# Mutating a minibinder against a CxxH/CxxC protein

The binder covers a patch of strands and loops on a CxxH/CxxC protein, where leucines and aromatic rings lie alongside charged and polar side chains.

Target sequence, possibly one domain of the protein: MARLLCKCGEYLSTVEAPNDVQLHVYTDKEWDDIINMGDLIDPLSIPDPKNEVWHCTNCGRIYVFNEDNTVKRIYSLEEDTEK

Starting minibinder, 94 residues: GPPIYEVKVEKKQIGKDTTLYIITAGNVQINVDKEGDDVYGSIYRDGDPLQPMDKDMLKNDPEVKSAVPDFDTDEDLIQVGIELLKDVGVRVIN

Predicted starting complex, target first:
């Protein structure tokens, strides 16, 4: 749980549970490992995604974090030149 | 030699219950915020977010741990920010 100032000025927080900022994003390989854990899966045994992902609720930026919680990559909406 | 920067500090209230300390030097900004007993940090370079940190990460940071045993006062939280500047290689005026 943490907080981060988005480049748009929105102060993102994952302190609240549940929140609208953190996304649970798995690769298809990670997802396959989860669904093959057994016939019944304890929700508490589901591993966290390798990379934590946040979404800015104001501007739509996506933040992908390394396993050490540093920012790995920021994705922004491309500017529409003609709407 | 490498440049030495002046540390600038701003203290703000955000919302009802959160005190934000903004510590800047050179192209680096550190945010430290306190909400009740909860403390969070975050590091920015050239306006880009680099790392969010919770209280446990702050307390276990080698520079912060040795310099700031308690996170109680304004001075404590400002010093957290100053120690985090050192972690990212910013040299500051004492």
């Amino acid at each position: 749980m943490a907080r981060l100032l988005c480049k748009c000025g929105e102060y993102l927080s994952t302190v609240e549970a549940p929140n609208d900022v953190q996304l649970h994003v798995y690769t298809d390989k990670e997802w396959d490992d989860i669904i093959n854990m057994g016939d019944l899966i304890d929700p508490l045994s589901i591993p966290d995604p390798k990379n934590e992902v946040w979404h800015c609720t104001n501007c739509g930026r996506i933040y992908v974090f390394n396993e050490d919680n540093t920012v790995k990559r920021i994705y922004s909406l491309e500017e529409d030149t003609e709407k | 030699g490498p440049p030495i920067y002046e540390v600038k500090v701003e203290k703000k209230q955000i919302g009802k219950d959160t005190t934000l300390y903004i510590i800047t030097a050179g192209n680096v900004q550190i945010n430290v915020d306190k909400e009740g007993d909860d403390v969070y940090g975050s590091i920015y370079r050239d306006g880009d977010p680099l790392q969010p940190m919770d209280k446990d990460m702050l307390k276990n940071d080698p520079e912060v741990k040795s310099a700031v045993p308690d996170f109680d006062t304004d001075e404590d939280l400002i010093q957290v920010g100053i120690e985090l500047l050192k972690d990212v290689g910013v040299r500051v005026i004492n």

Binder strands 4 and 5 cover target A2, L4, L5, Y63 and F65. Binder D33 and E35 form salt bridges with target R3, and binder D48 pairs with target K7.

All structures are modelled, and binding effects are predicted from them rather than measured. Each candidate mutates the reference, the best binder so far, beginning with the starting design.

## Candidate 1

N goes to L at position 31 and P to R at position 49. Binder N31 grazes target L5 and Y11, while P49 rests against target L4, K7 and Y63.

This variant is predicted to bind far worse. No reliable pose emerges, but arginine may suit the proline's largely nonpolar site poorly.

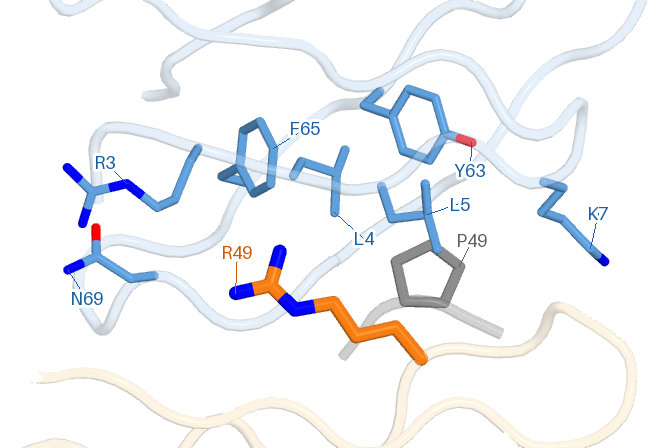
P to R at position 49 near target L4, K7 and Y63, with the old side chain gray, the new one orange and target residues blue. Here and below, any dashes link polar atoms that lie close in one sampled model; the discussion ignores those that don't recur across predictions.

## Candidate 2

E becomes D at position 35 and Y becomes R at position 44. Binder E35 pairs with target R3; Y44 covers target L4 and L5 and hydrogen-bonds to the latter's backbone.

Against the target, predicted performance falls far below the reference. The pose is uncertain; a shorter acid or a missing ring could each be responsible.

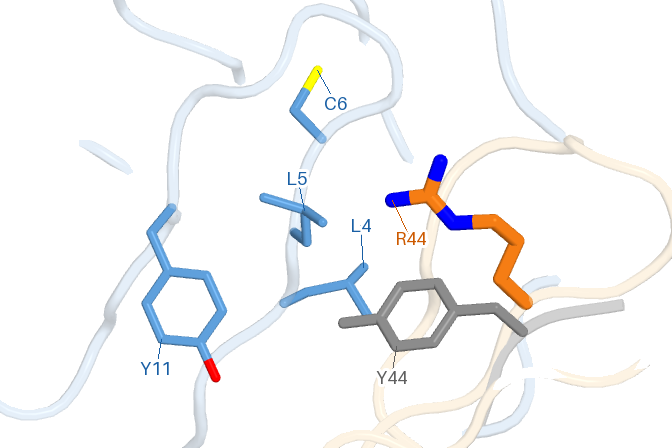
Y to R at position 44, overlaid on the earlier pose near target L4 and L5.

## Candidate 3

The mutations are S to W at position 42 and Q to E at position 51. Binder S42 brushes target R3 and L4, and Q51 lies against target T70.

Engagement is expected to fade sharply. The binder has no dependable placement, perhaps because tryptophan crowds a space that suits serine.

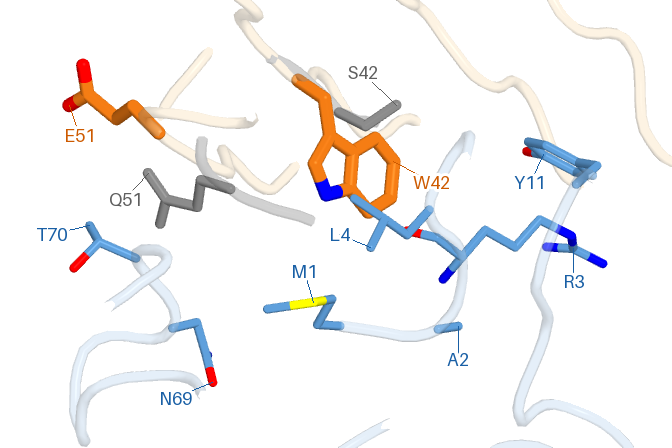
S to W at position 42 and Q to E at position 51, near target R3, L4 and T70.

## Candidate 4

Y changes to W at position 44 and P to S at position 52. The tyrosine holds target L4 and L5; the proline contacts target A2, L4 and F65.

Predicted binding is much weaker, with no clear pose. A larger ring may fit badly, and serine offers less nonpolar surface than proline.

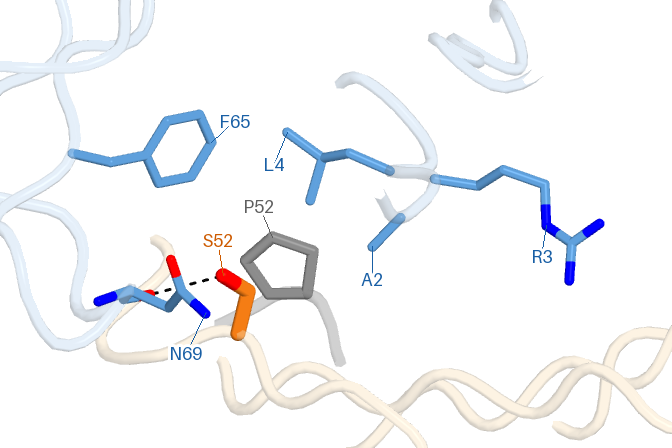
P to S at position 52 near target A2, L4 and F65.

## Candidate 5

Strand 5 takes P to V at position 49 and Q to T at position 51. The proline meets target L4, K7 and Y63, the glutamine target T70.

The variant performs far worse than the reference in prediction. Its placement is unresolved, though two beta-branched residues might alter this strand's fit.

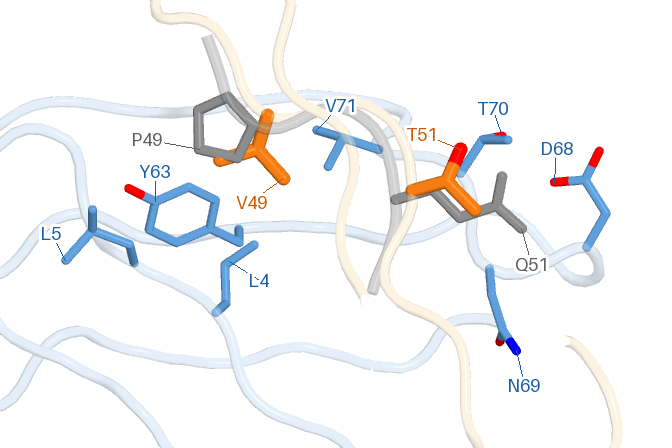
P to V at position 49 and Q to T at position 51, near target L4, Y63 and T70.

## Candidate 6

E goes to P at position 35 and D to P at position 54. Binder E35 bridges to target R3, while D54, in a loop, skims target M1.

Modelled engagement drops steeply, leaving no trustworthy pose. Proline at position 35 removes a charge and may also disrupt strand hydrogen bonding.

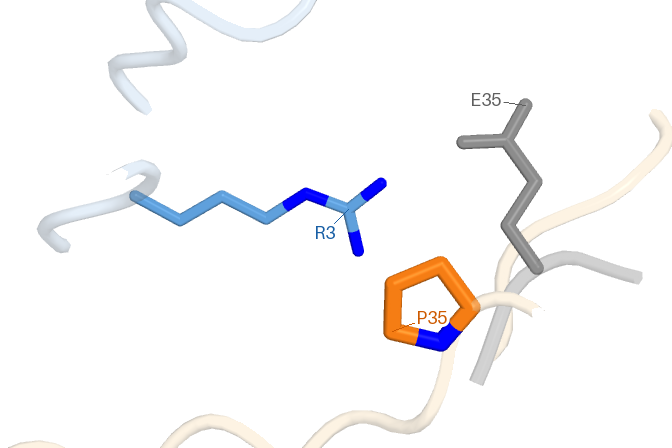
E to P at position 35 beside target R3.

## Candidate 7

S becomes Y at position 42 and P becomes L at position 49. The serine lightly touches target R3 and L4; the proline sits on target L4, K7 and Y63.

This pair is predicted to bind far worse. No convincing arrangement appears, and added bulk at either site could be the cause.

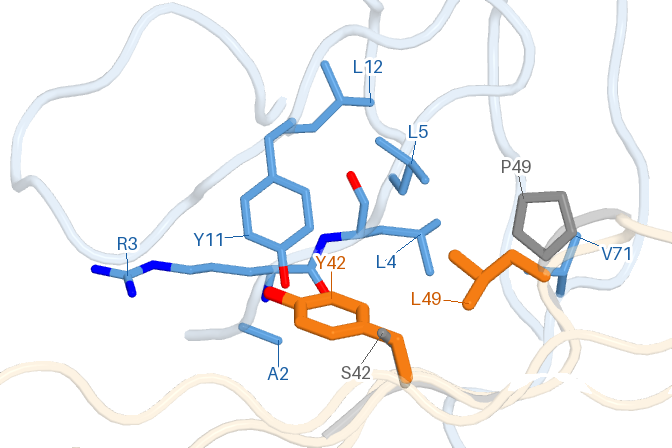
S to Y at position 42 and P to L at position 49, overlaid on the earlier pose near target R3, L4 and Y11.

## Candidate 8

The mutations are Q to R at position 29, in strand 3, and K to E at position 59, in helix 1. Neither original residue keeps contact with the target.

Computed performance is better than the reference, and both mutations carry forward. Binder R29 just reaches target L5 and E59 has no lasting contact, so the contacts do not explain the gain.

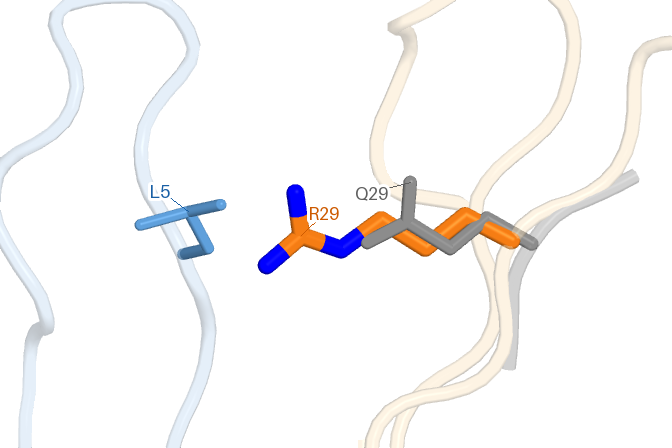
Q to R at position 29 beside target L5.

## Candidate 9

E changes to K at position 6, T to R at position 18 and P to K at position 52. Binder E6 is off the interface, T18 grazes target R3, and P52 contacts target A2, L4 and F65.

Predicted engagement intensifies greatly, and all three mutations enter the reference. Binder K52 lies along target A2, W54, F65 and N69, forms a salt bridge with target E52, and hydrogen-bonds to target N69, including backbone to backbone. Binder R18 presses against target R3 despite their like charges, K6 stays clear, and binder I14 loses its packing against target Y11. Lysine at position 52, with a nonpolar stem and charged tip, plausibly helps, but its share is not isolated.

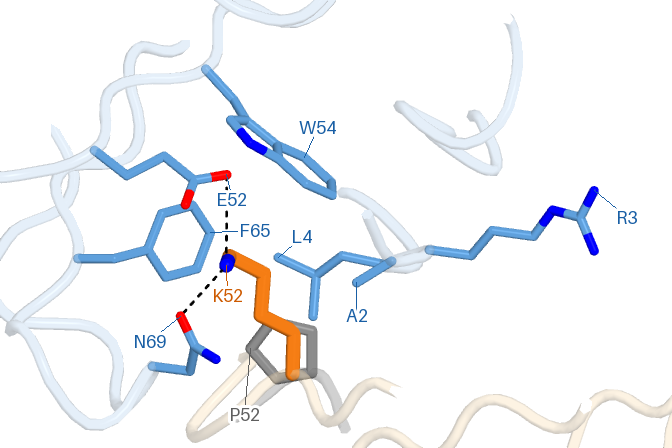
P to K at position 52 near target E52, W54, F65 and N69.

## Candidate 10

Y goes to D at position 44 and K to V at position 52. The tyrosine covers target L4 and L5; the lysine's partners include target E52, W54 and N69.

The variant is predicted to bind far worse. Binder D44 only brushes target L5. Binder V52 keeps the backbone bond and meets target L4, but loses target E52 and W54. Both the missing ring and the missing salt bridge probably matter.

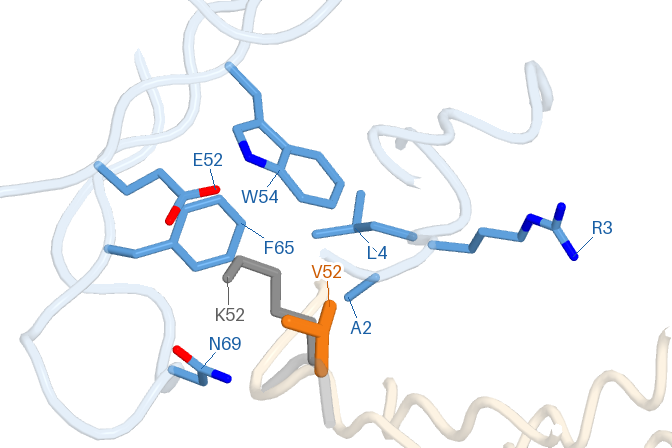
K to V at position 52 near target E52, W54 and F65.

## Candidate 11

P becomes K at position 2, D becomes S at position 70 and V becomes A at position 88. These loop and helix sites make no steady contact with the target.

Predicted performance is on par with the reference, which is retained. The new residues also stay off the interface, likely explaining the lack of effect.

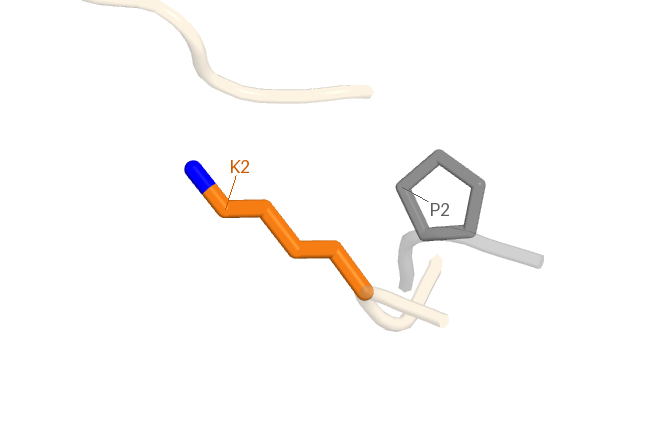
P to K at position 2, with no target residue near enough to draw.

## Candidate 12

The mutations are I to L at position 14, R to E at position 29 and P to L at position 49. The first two sites graze target Y11 and L5, respectively; the proline meets target L4, K7 and Y63.

Engagement is expected to weaken greatly. Binder L14 and E29 lose touch with the target. Binder L49 trades target K7 for F65 and V71, while binder Y44 comes off target L4. Leucine may gain contacts at the expense of neighbouring packing.

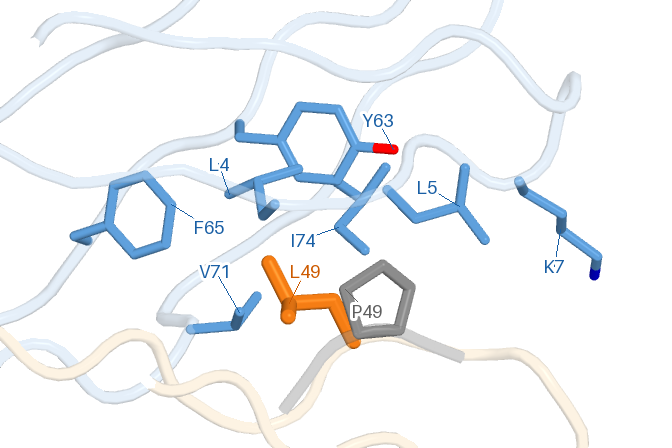
P to L at position 49 near target L4, Y63, F65 and V71.

## Candidate 13

I changes to V at position 14 and Y to F at position 40. The isoleucine skims target Y11, and the tyrosine covers target A2, R3 and V15.

Predicted binding is about the same, so the reference stands. Binder F40 keeps target A2 and V15 but not R3, V14 has no stable contact, and binder R18 picks up target Y11. The hydroxyl at position 40 appears dispensable.

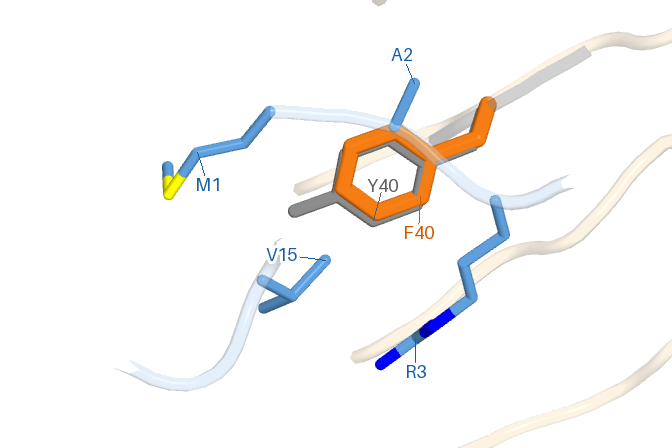
Y to F at position 40 near target A2, R3 and V15.

## Candidate 14

D goes to K at position 17, Q to S at position 51 and Q to E at position 79. Only binder Q51 has a steady partner, target T70.

Computed performance roughly matches the reference, and nothing carries forward. Binder S51 still meets target T70, suggesting a long side chain is unnecessary there. Binder Y40 loses its packing against target R3.

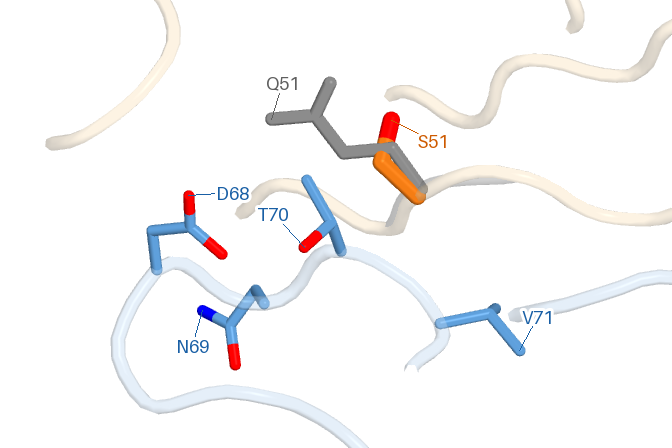
Q to S at position 51 near target N69 and T70.

## Candidate 15

N becomes I at position 31, S becomes E at position 42 and P becomes A at position 49. The asparagine brushes target L5 and Y11, the serine target R3 and L4; the proline rests on target L4, K7 and Y63.

Modelled engagement fades sharply. Binder I31 grazes target Y11, and A49 retains only target L4. Binder E42 contacts target R3, L4 and Y11 and hydrogen-bonds to that tyrosine, which binder D33 releases. The glutamate may displace a useful interaction while alanine underfills the proline's site.

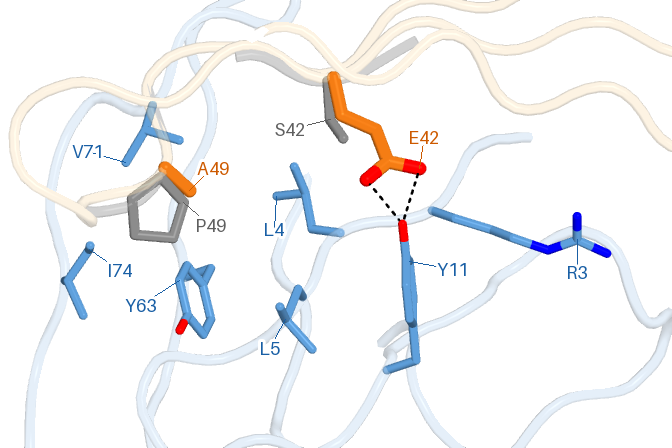
P to A at position 49 and S to E at position 42, near target R3, L4, Y11 and Y63.

## Candidate 16

The mutations are E to W at position 35 and Y to V at position 44. The glutamate pairs with target R3, and the tyrosine holds target L4 and L5.

This variant is predicted to bind far worse and has no reliable pose. Tryptophan cannot form the salt bridge and valine lacks tyrosine's reach, so either may contribute.

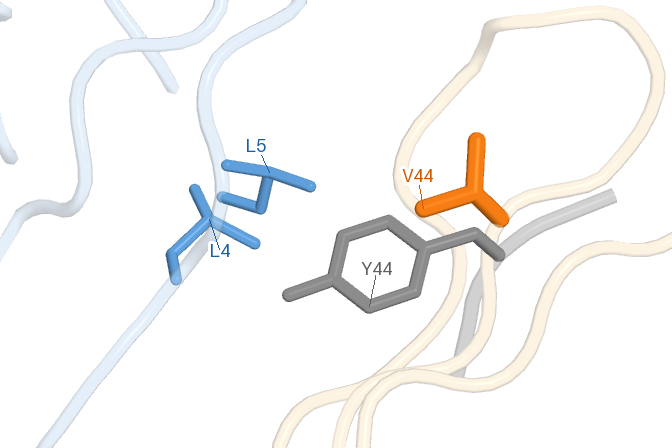
Y to V at position 44 beside target L4 and L5.

## Candidate 17

R changes to L at position 29, E to T at position 35 and D to E at position 54. Binder R29 and D54 skim target L5 and M1, respectively, while E35 bridges to target R3.

Predicted performance is far below the reference. Binder L29 loses contact, and T35 offers target R3 only a hydrogen bond. Binder E54 touches target M1 and bonds to its backbone, but approaches target E52. The lost salt bridge and this acid repulsion may outweigh the new contacts.

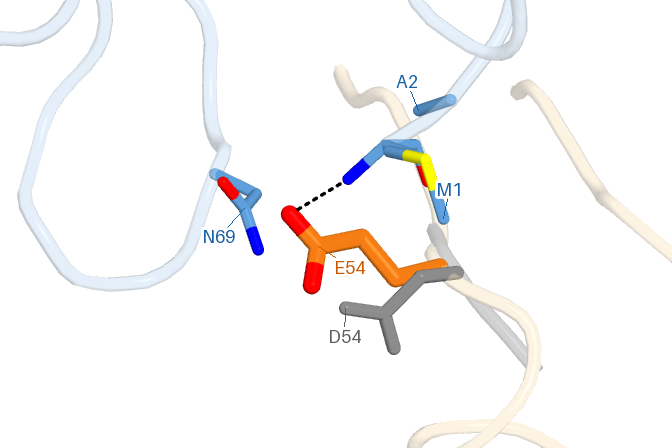
D to E at position 54 near target M1, A2 and N69.

## The resulting design

Candidate 9 is the overall best, predicted to bind far better than the start, with a confidently modelled interface. It carries E to K at position 6, T to R at position 18, Q to R at position 29, P to K at position 52 and K to E at position 59.

Final sequence: GPPIYKVKVEKKQIGKDRTLYIITAGNVRINVDKEGDDVYGSIYRDGDPLQKMDKDMLENDPEVKSAVPDFDTDEDLIQVGIELLKDVGVRVIN

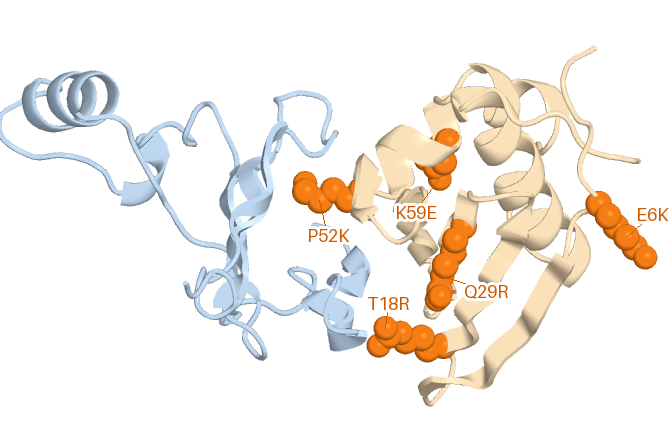
The final complex, with the target pale blue, the binder pale orange and side chains that differ from the start as orange spheres.

## What this target wants

Because mutations always come in groups, preferences at single positions are inferences. The predictions favor acids at binder positions 33 and 35 facing target R3, with glutamate at 35, and retain an acid at 48 facing target K7. At position 52 they favor lysine, which spans target W54 and F65 and pairs with target E52.

Around target L4, they favor binder Y44, P49 and a small residue at position 42. Binder L50 supplies a backbone hydrogen bond to target V71. Position 40 accepts tyrosine or phenylalanine, and position 51 tolerates serine.

The predictions disfavor replacing binder E35, Y44 or P49, or enlarging S42: every candidate that does so is predicted to bind far worse, even when it gains new contacts.